# Substitutions in a minibinder against bacteriophage lambda head decoration protein D

The target was bacteriophage lambda head decoration protein D, from Alphaproteobacteria.

Target sequence: MAIQYGLQMGRLRNTAPVDLPMAGDVHGRVRCFNEKVTLAAQPTSDIIEVARLPKGARVLYGLLASTVSLGSATLAVGIAGTPAKYRAAATFTAVDTPTLFGPAANIGEPLANEEIVILTPAAAALPASGTLRVLIFYTLD

Starting minibinder: SNPYAGLSPKEQPRQKEHERLLEQAVGYMGQINMLLNLFLADRSDMEAKRGIRDNLRRMSAVVDQIKDEDIAEAFRLFMNMVRSKIQ

Modelled complex:
């Protein structure tokens, strides 16, 4: 009986799962760089390399999470020359609360060159202890 | 042209499965994030809340299959944050 279609009217609100086609079996769909950074009072003069994205990668978005508040420190995510490419410098005080980042305008555009993704602290040194996690999700055709 | 050519015959199916699980988890995360934005803008939207709960359940099942524990932990932190926000 087709009554199930009535029960699925909630799909107008995207309640159904994302359609996950088989098309990526050979080449893979989503890849992830996953980096843990040991917080060790890194000064604002430091940069922290967290990922290497190949030419042609299409960045979807990233996750930033920390076991401690970064306090007054701000953190940008990007590349040399464009340190805020993926996240504008901002504080990050939530503990164990993953936050999505990534510029909406450039999500999905293939990289013209290999990138070394860096974290750039500013305003204050990073905390003396704790772990900062950075995940970058991307595709590569 | 084979992106898995550097892996042994045992490793190729595992890497393909890992990437499939990541694609599913990232898809659920994006859908949950969109529904969460709708719910946070209108907390009386019970269809959005139900959709978030349904997608969390499905995402959890996918994440439980991810063998990379660091990546799986990151997804679980995301799901716990979402659960907290929809209470």
């Amino acid at each position: 009986m087709a009554i199930q279609y009535g029960l699925q009217m909630g799909r107008l609100r995207n309640t159904a799962p994302v359609d996950l086609p088989m098309a990526g079996d050979v080449h893979g769909r989503v890849r992830c760089f996953n980096e843990k950074v040991t917080l060790a009072a890194q000064p604002t003069s430091d940069i922290i390399e967290v990922a290497r994205l190949p030419k042609g990668a299409r960045v979807l978005y990233g996750l930033l999470a920390s076991t401690v508040s970064l306090g007054s420190a701000t953190l940008a995510v990007g590349i040399a020359g464009t340190p805020a490419k993926y996240r504008a410098a901002a504080t990050f005080t939530a503990v164990d609360t993953p936050t999505l980042f990534g510029p909406a305008a450039n999500i999905g555009e293939p990289l013209a060159n290999e990138e070394i993704v860096i974290l750039t602290p500013a305003a204050a040194a990073l905390p003396a202890s704790g772990t900062l996690r950075v995940l970058i999700f991307y595709t590569l055709d | 042209s084979n992106p898995y050519a550097g892996l042994s015959p045992k490793e190729q199916p595992r890497q393909k499965e890992h990437e499939r699980l990541l694609e599913q988890a990232v898809g659920y995360m994006g859908q949950i994030n969109m529904l969460l934005n709708l719910f946070l803008a209108d907390r009386s939207d019970m269809e959005a809340k139900r959709g978030i709960r349904d997608n969390l359940r499905r995402m959890s099942a996918v994440v439980d299959q991810i063998k990379d524990e660091d990546i799986a932990e990151a997804f679980r932190l995301f799901m716990n944050m979402v659960r907290s926000k929809i209470q």

Nothing here was measured; every structure and outcome came from computational prediction.

## D45N and D70R

The first candidate put D45N and D70R into the starting baseline and was predicted to bind more weakly. Binder D70, on helix 3, had formed a salt bridge with target K36, while D45, in a loop, had no steady partner. The variant could not be placed confidently, possibly because arginine set a positive charge against that lysine.

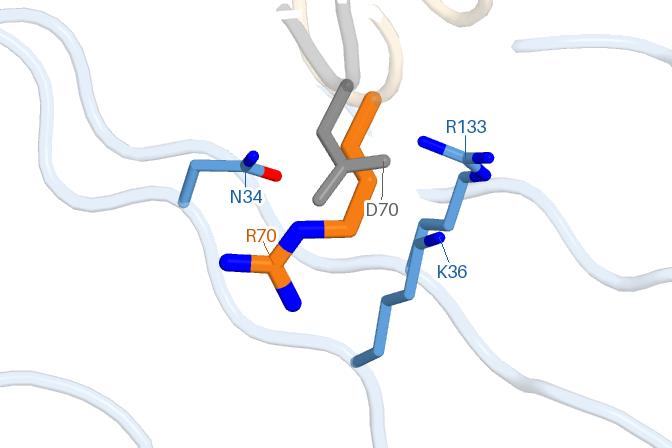
D70R is laid onto the earlier pose, with the old side chain gray, the new one orange, and target N34, K36 and R133 blue. The close-ups each come from a single predicted structure, whose polar contacts are dashed; some don't hold up in repeat predictions, and the text doesn't count them.

## L22I and R58M

L22I with R58M gave a poorer predicted binder. On helix 1, binder L22 had rested against target V30 and R31; R58, on helix 2, made no lasting contact. No reliable pose emerged. Isoleucine branches closer to the backbone than leucine and may have fitted less comfortably.

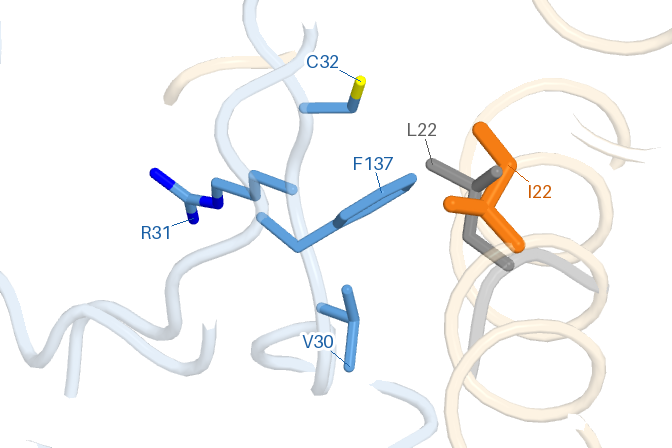
L22I is overlaid on the earlier pose beside target V30, R31, C32 and F137.

## D45K and I71Q

Combining D45K and I71Q was expected to reduce affinity. Binder I71 had packed against C32 and N34 on a target strand, and the variant's placement became uncertain. Polar glutamine plausibly weakened that packing, although the charge reversal at binder position 45 could also have contributed.

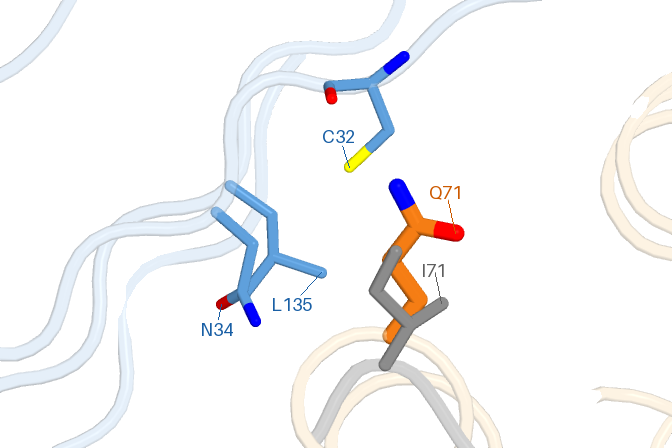
I71Q is shown on the earlier pose with target C32, N34 and L135.

## L22V and I71H

With L22V and I71H, the modelled interface deteriorated. Valine shortened the side chain that had met target V30 and R31, while histidine brought a polar ring to the position facing target C32 and N34. Either could have disturbed the fit, but there was no trustworthy pose to inspect.

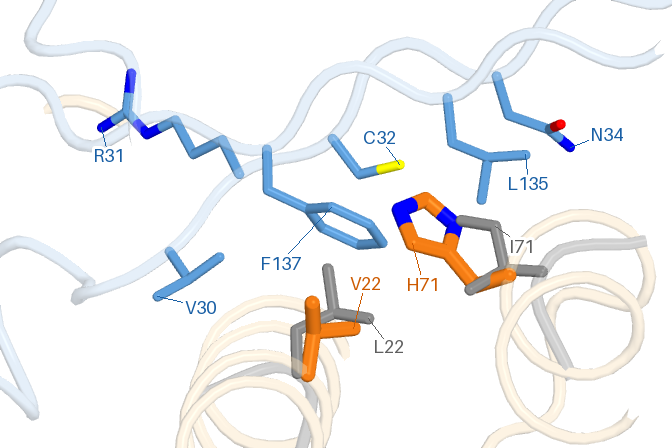
I71H and L22V are superimposed on the earlier pose near target V30, R31, C32 and N34.

## D45G and M81L

The candidate carrying D45G and M81L was predicted to bind more weakly. Binder D45 had no regular contact, and M81 only grazed target T97 and P98. Such sparse contacts did not explain why the variant lacked a convincing pose.

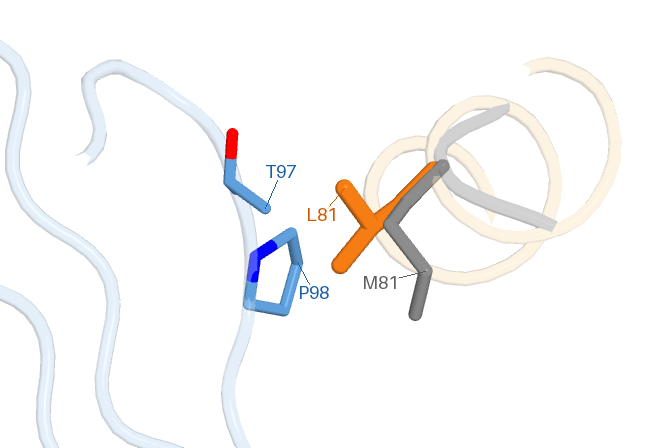
M81L is laid onto the earlier pose next to target T97 and P98.

## D68N and E73Y

Together, D68N and E73Y were predicted to impair binding. Binder E73 had formed a salt bridge with target R133, whereas loop residue D68 had no consistent partner. The new placement was uncertain, but neutral tyrosine could not have kept the charge pairing, which suggested one cause.

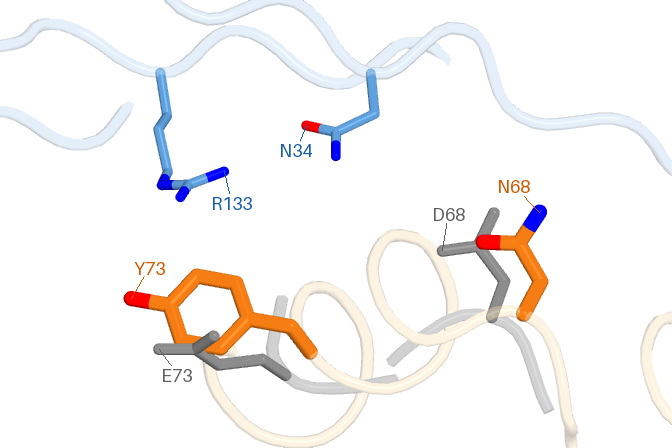
E73Y and D68N appear with target N34 and R133.

## Y4M and V26F

Y4M plus V26F produced a poorer predicted binder. Binder Y4 had hydrogen-bonded to the backbone of target G28. Binder V26 had nestled against target Y61 and F137, its own backbone hydrogen-bonding to Y61. No dependable pose remained; methionine lacked the hydroxyl, and phenylalanine may have been too bulky for valine's place.

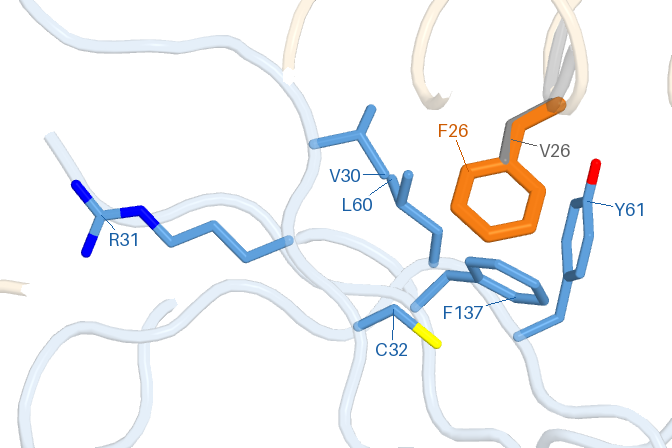
Binder V26F is overlaid on the earlier pose among target V30, L60, Y61 and F137.

## E19L and D70E

The pairing of E19L and D70E was expected to reduce affinity. Binder E19 had touched target G28 and formed a salt bridge with R31, which leucine could not reproduce. D70E kept the charge facing target K36 but lengthened its reach. Without a confident pose, the lost charge was only a plausible explanation.

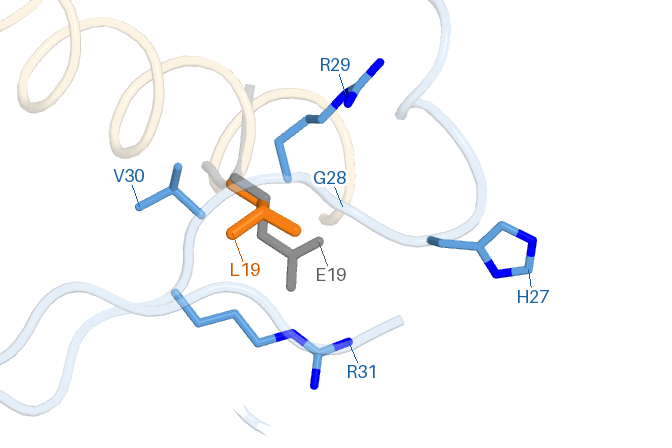
E19L is set on the earlier pose alongside target H27 through R31.

## A74V and F78W

With A74V and F78W, the modelled interface improved, and this candidate became the baseline. Binder A74 had reached only target L135; valine also met L63, P98 and R133. At binder position 78, tryptophan packed against target P98, which phenylalanine had merely brushed.

The larger side chains probably filled spare room between helix 3 and the target. The pose shifted too, costing binder V26 its hydrogen bond to target Y61 and binder M29 its contact with target F137.

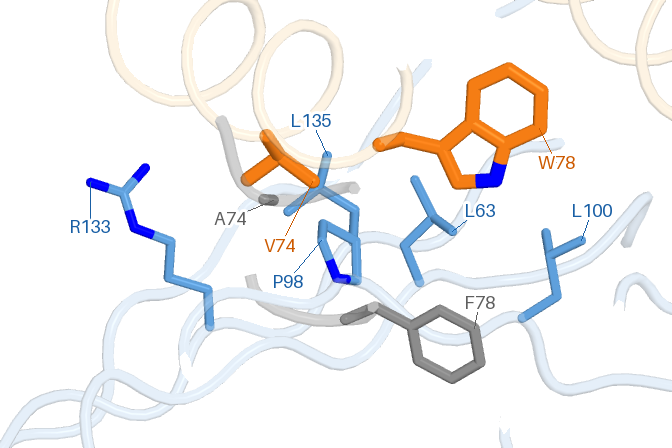
A74V and F78W are shown with target L63, P98, L100, R133 and L135.

## E23G and D54R

The candidate adding E23G and D54R was predicted to bind more tightly, and both substitutions were carried forward. Binder E23 had leaned on target V30, whereas glycine only skimmed target V26 and V30. Binder position 54 had no steady contact before or after.

As the pose moved, binder E19 gained a backbone-to-backbone hydrogen bond with target V30, and binder L22 left target R31. Removing a side chain may have let helix 1 settle against this target loop.

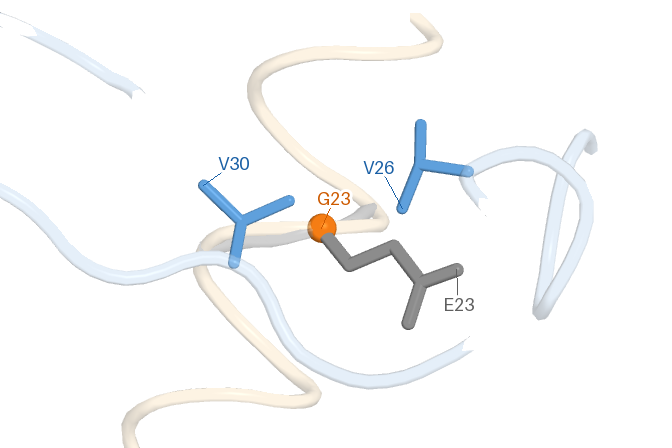
E23G appears beside target V26 and V30, with the old binder laid onto the new pose.

## M34Q and R54D

M34Q with the reversal R54D left predicted binding about the same, so the baseline stood. Glutamine lost the contact between binder M34 and target M9, while the restored aspartate touched target A16. These effects may have cancelled, or both may have been small.

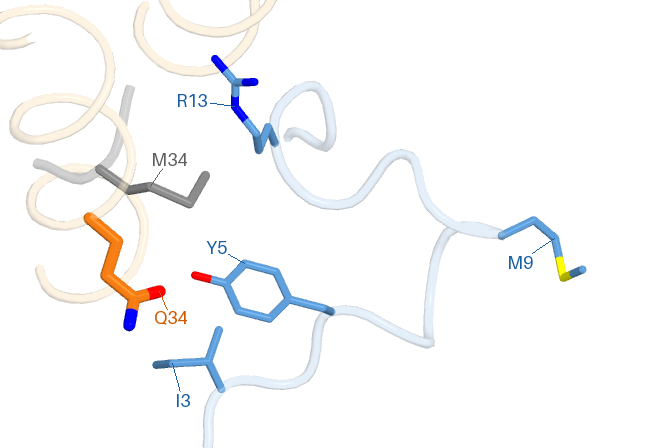
M34Q is drawn with target I3, Y5, M9 and R13.

## Y4E and V26Q

Y4E and V26Q made a far poorer predicted binder. In the baseline, binder Y4 now hydrogen-bonded to target R29, and binder V26 had recovered its backbone bond to target Y61. Both bonds disappeared, and glutamine lay against target L60 and Y61 instead of Y61 and F137.

Binder M29 and N33 also came away from target L100 as the pose shifted. A longer, polar residue may have been ill suited to the aromatic patch.

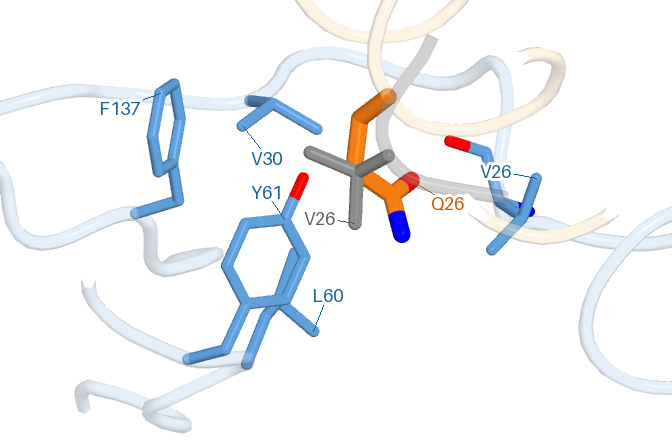
Binder V26Q is shown among target V26, V30, L60, Y61 and F137.

## G23V and M34W

Introducing G23V and M34W was expected to reduce affinity sharply. Valine packed against target V30, and tryptophan met target M22 where methionine had met M9. In the altered pose, binder P3 and L22 gained contacts with target R29 and R31, respectively.

Binder E19, however, lost its backbone bond to target V30 and its packing against V30 and R31. That fitted the idea that a side chain at position 23 obstructed the approach, though the bulky tryptophan could also have moved the helix.

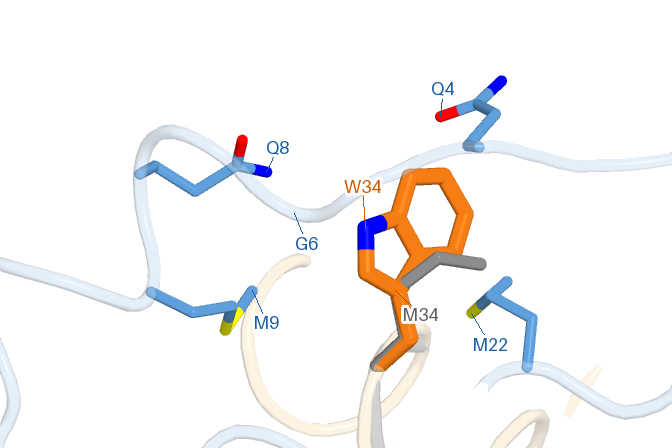
M34W appears with target Q4, G6, Q8, M9 and M22, the old binder laid onto the new pose.

## E19P and V26L

Under E19P and V26L, the modelled interface deteriorated severely. Proline, which tends to disrupt helices, lost the salt bridge to target R31 and the backbone bond to V30, and scarcely reached that loop. Leucine still met target Y61 and F137, but without the hydrogen bond.

The shifted pose also separated binder N33 from target L100. New contacts from binder L22 to target R31, and from binder D70 to target K36 and R133, evidently did not compensate.

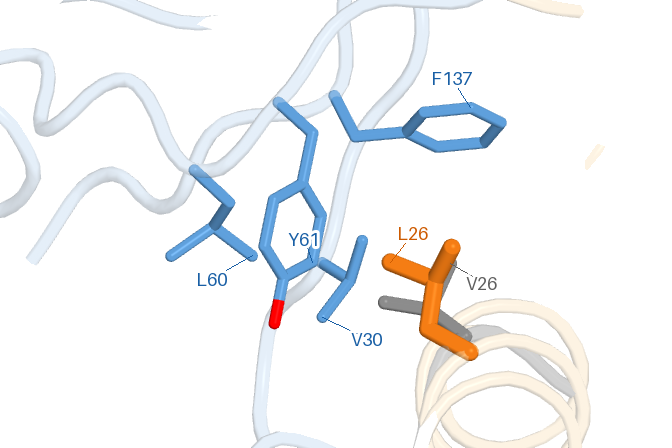
Binder V26L is drawn beside target V30, L60, Y61 and F137.

## M29L and V74I

M29L and V74I were jointly predicted to improve binding, and both entered the baseline. Leucine retained target Y61 and L100, and isoleucine retained target P98, R133 and L135, while each gave up target L63. The pose adjusted, and binder D45 gained a salt bridge with target R13.

Since neither substituted residue gained a partner, the benefit may have come from a better match of shapes or from the new charge pair.

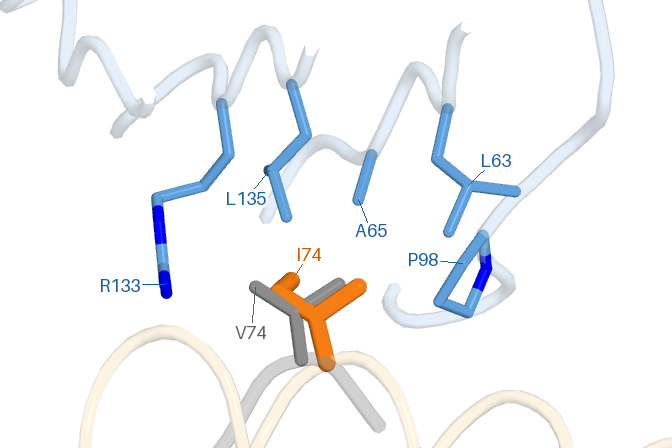
V74I is shown with target L63, A65, P98, R133 and L135.

## L22V and L29M

The candidate with L22V and the reversal L29M was predicted to bind much more weakly. Valine kept target V30 and added F137; methionine kept target L100 but exchanged Y61 for L63. These contacts did not readily explain so large a decline, although earlier candidates were also consistent with a preference for leucine at both positions.

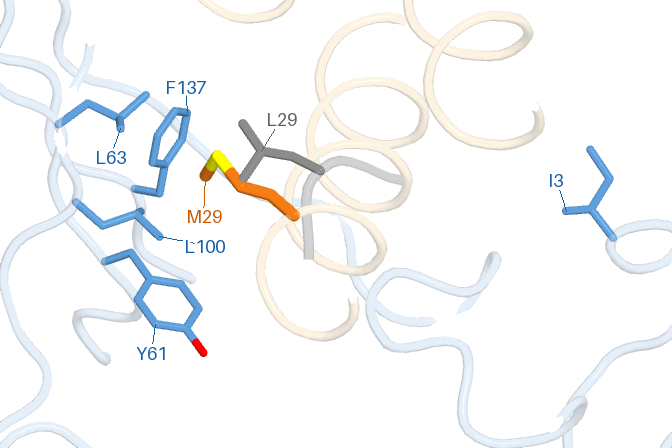
L29M appears among target I3, Y61, L63, L100 and F137.

## V26I and D70E

V26I together with D70E was expected to reduce affinity. Glutamate preserved the links to target K36 and R133 and added a hydrogen bond to N34. Isoleucine stayed against target Y61 and F137, but the pose moved and the backbone bond to Y61 vanished. Even one extra carbon at binder position 26 may have been too much.

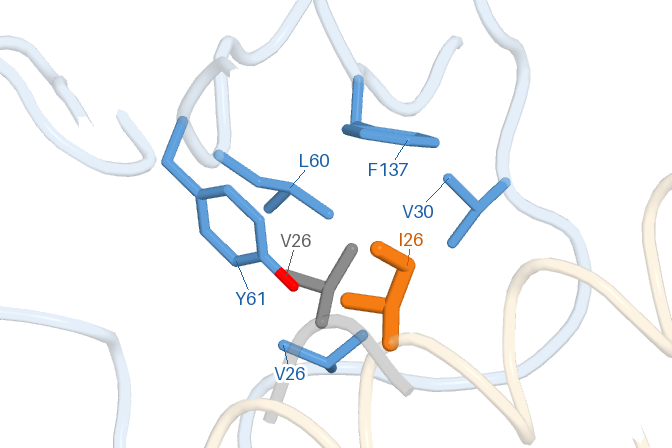
Binder V26I is pictured with target V26, V30, L60, Y61 and F137.

## Y4H and L29F

Y4H and L29F were predicted to impair binding greatly. Histidine lost the hydrogen bond to target R29, while phenylalanine added target L63 to the existing Y61 and L100 contacts.

In the shifted pose, binder V26 lost its bond to target Y61, and binder N33 and M34 parted from target L100 and L12, respectively. The large ring may have pushed helix 1 out of position.

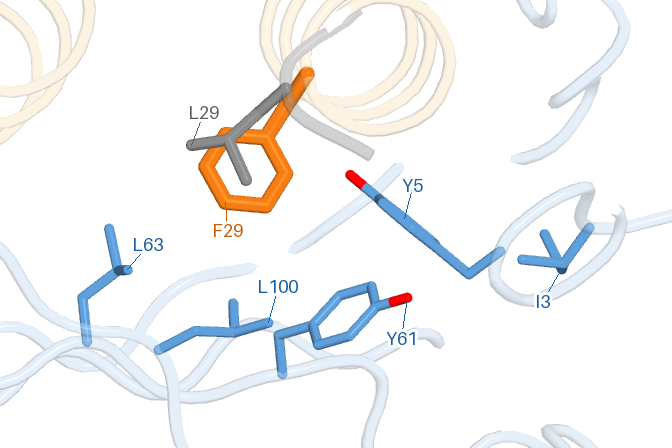
L29F is drawn with target I3, Y5, Y61, L63 and L100.

## E23G, M29L, D54R, A74I and F78W together

The best design was the baseline established by M29L and V74I. Relative to the start, it carried E23G, M29L, D54R, A74I and F78W, and it was a far better predicted binder, with a confidently modelled interface.

Final sequence: SNPYAGLSPKEQPRQKEHERLLGQAVGYLGQINMLLNLFLADRSDMEAKRGIRRNLRRMSAVVDQIKDEDIAEIFRLWMNMVRSKIQ

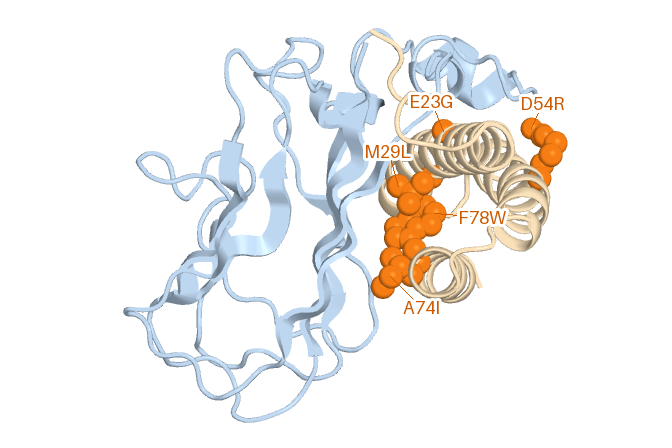
The whole final complex is shown with the target pale blue, the binder pale orange and the side chains that differ from the start as orange spheres.

## What this target wanted from a binder

Because substitutions came in pairs, each preference at a single position remained an inference. On binder helix 3, the predictions favored substantial hydrophobic side chains: I71 against target C32 and N34, I74 against target P98, R133 and L135, and W78 against target P98. Binder F75, never varied, covered target F137.

On helix 1, they favored closely matched sizes: leucine at 22 and glycine at 23 near target V30, valine at 26 against target Y61 and F137, and leucine at 29 against target Y61 and L100.

Around this core, the favored design paired acidic binder residues E19, D45, D70 and E73 with target R31, R13, K36 and R133, respectively, and kept binder Y4 hydrogen-bonded to target R29. Binder position 54 showed no clear charge preference.

The predictions argued against removing or reversing those acidic charges, replacing binder Y4 or L22, and placing polar residues at 71 or proline at 19. They also disfavored extra bulk at binder positions 23, 26 and 29, where larger side chains came with lost backbone hydrogen bonds and weaker predicted binding.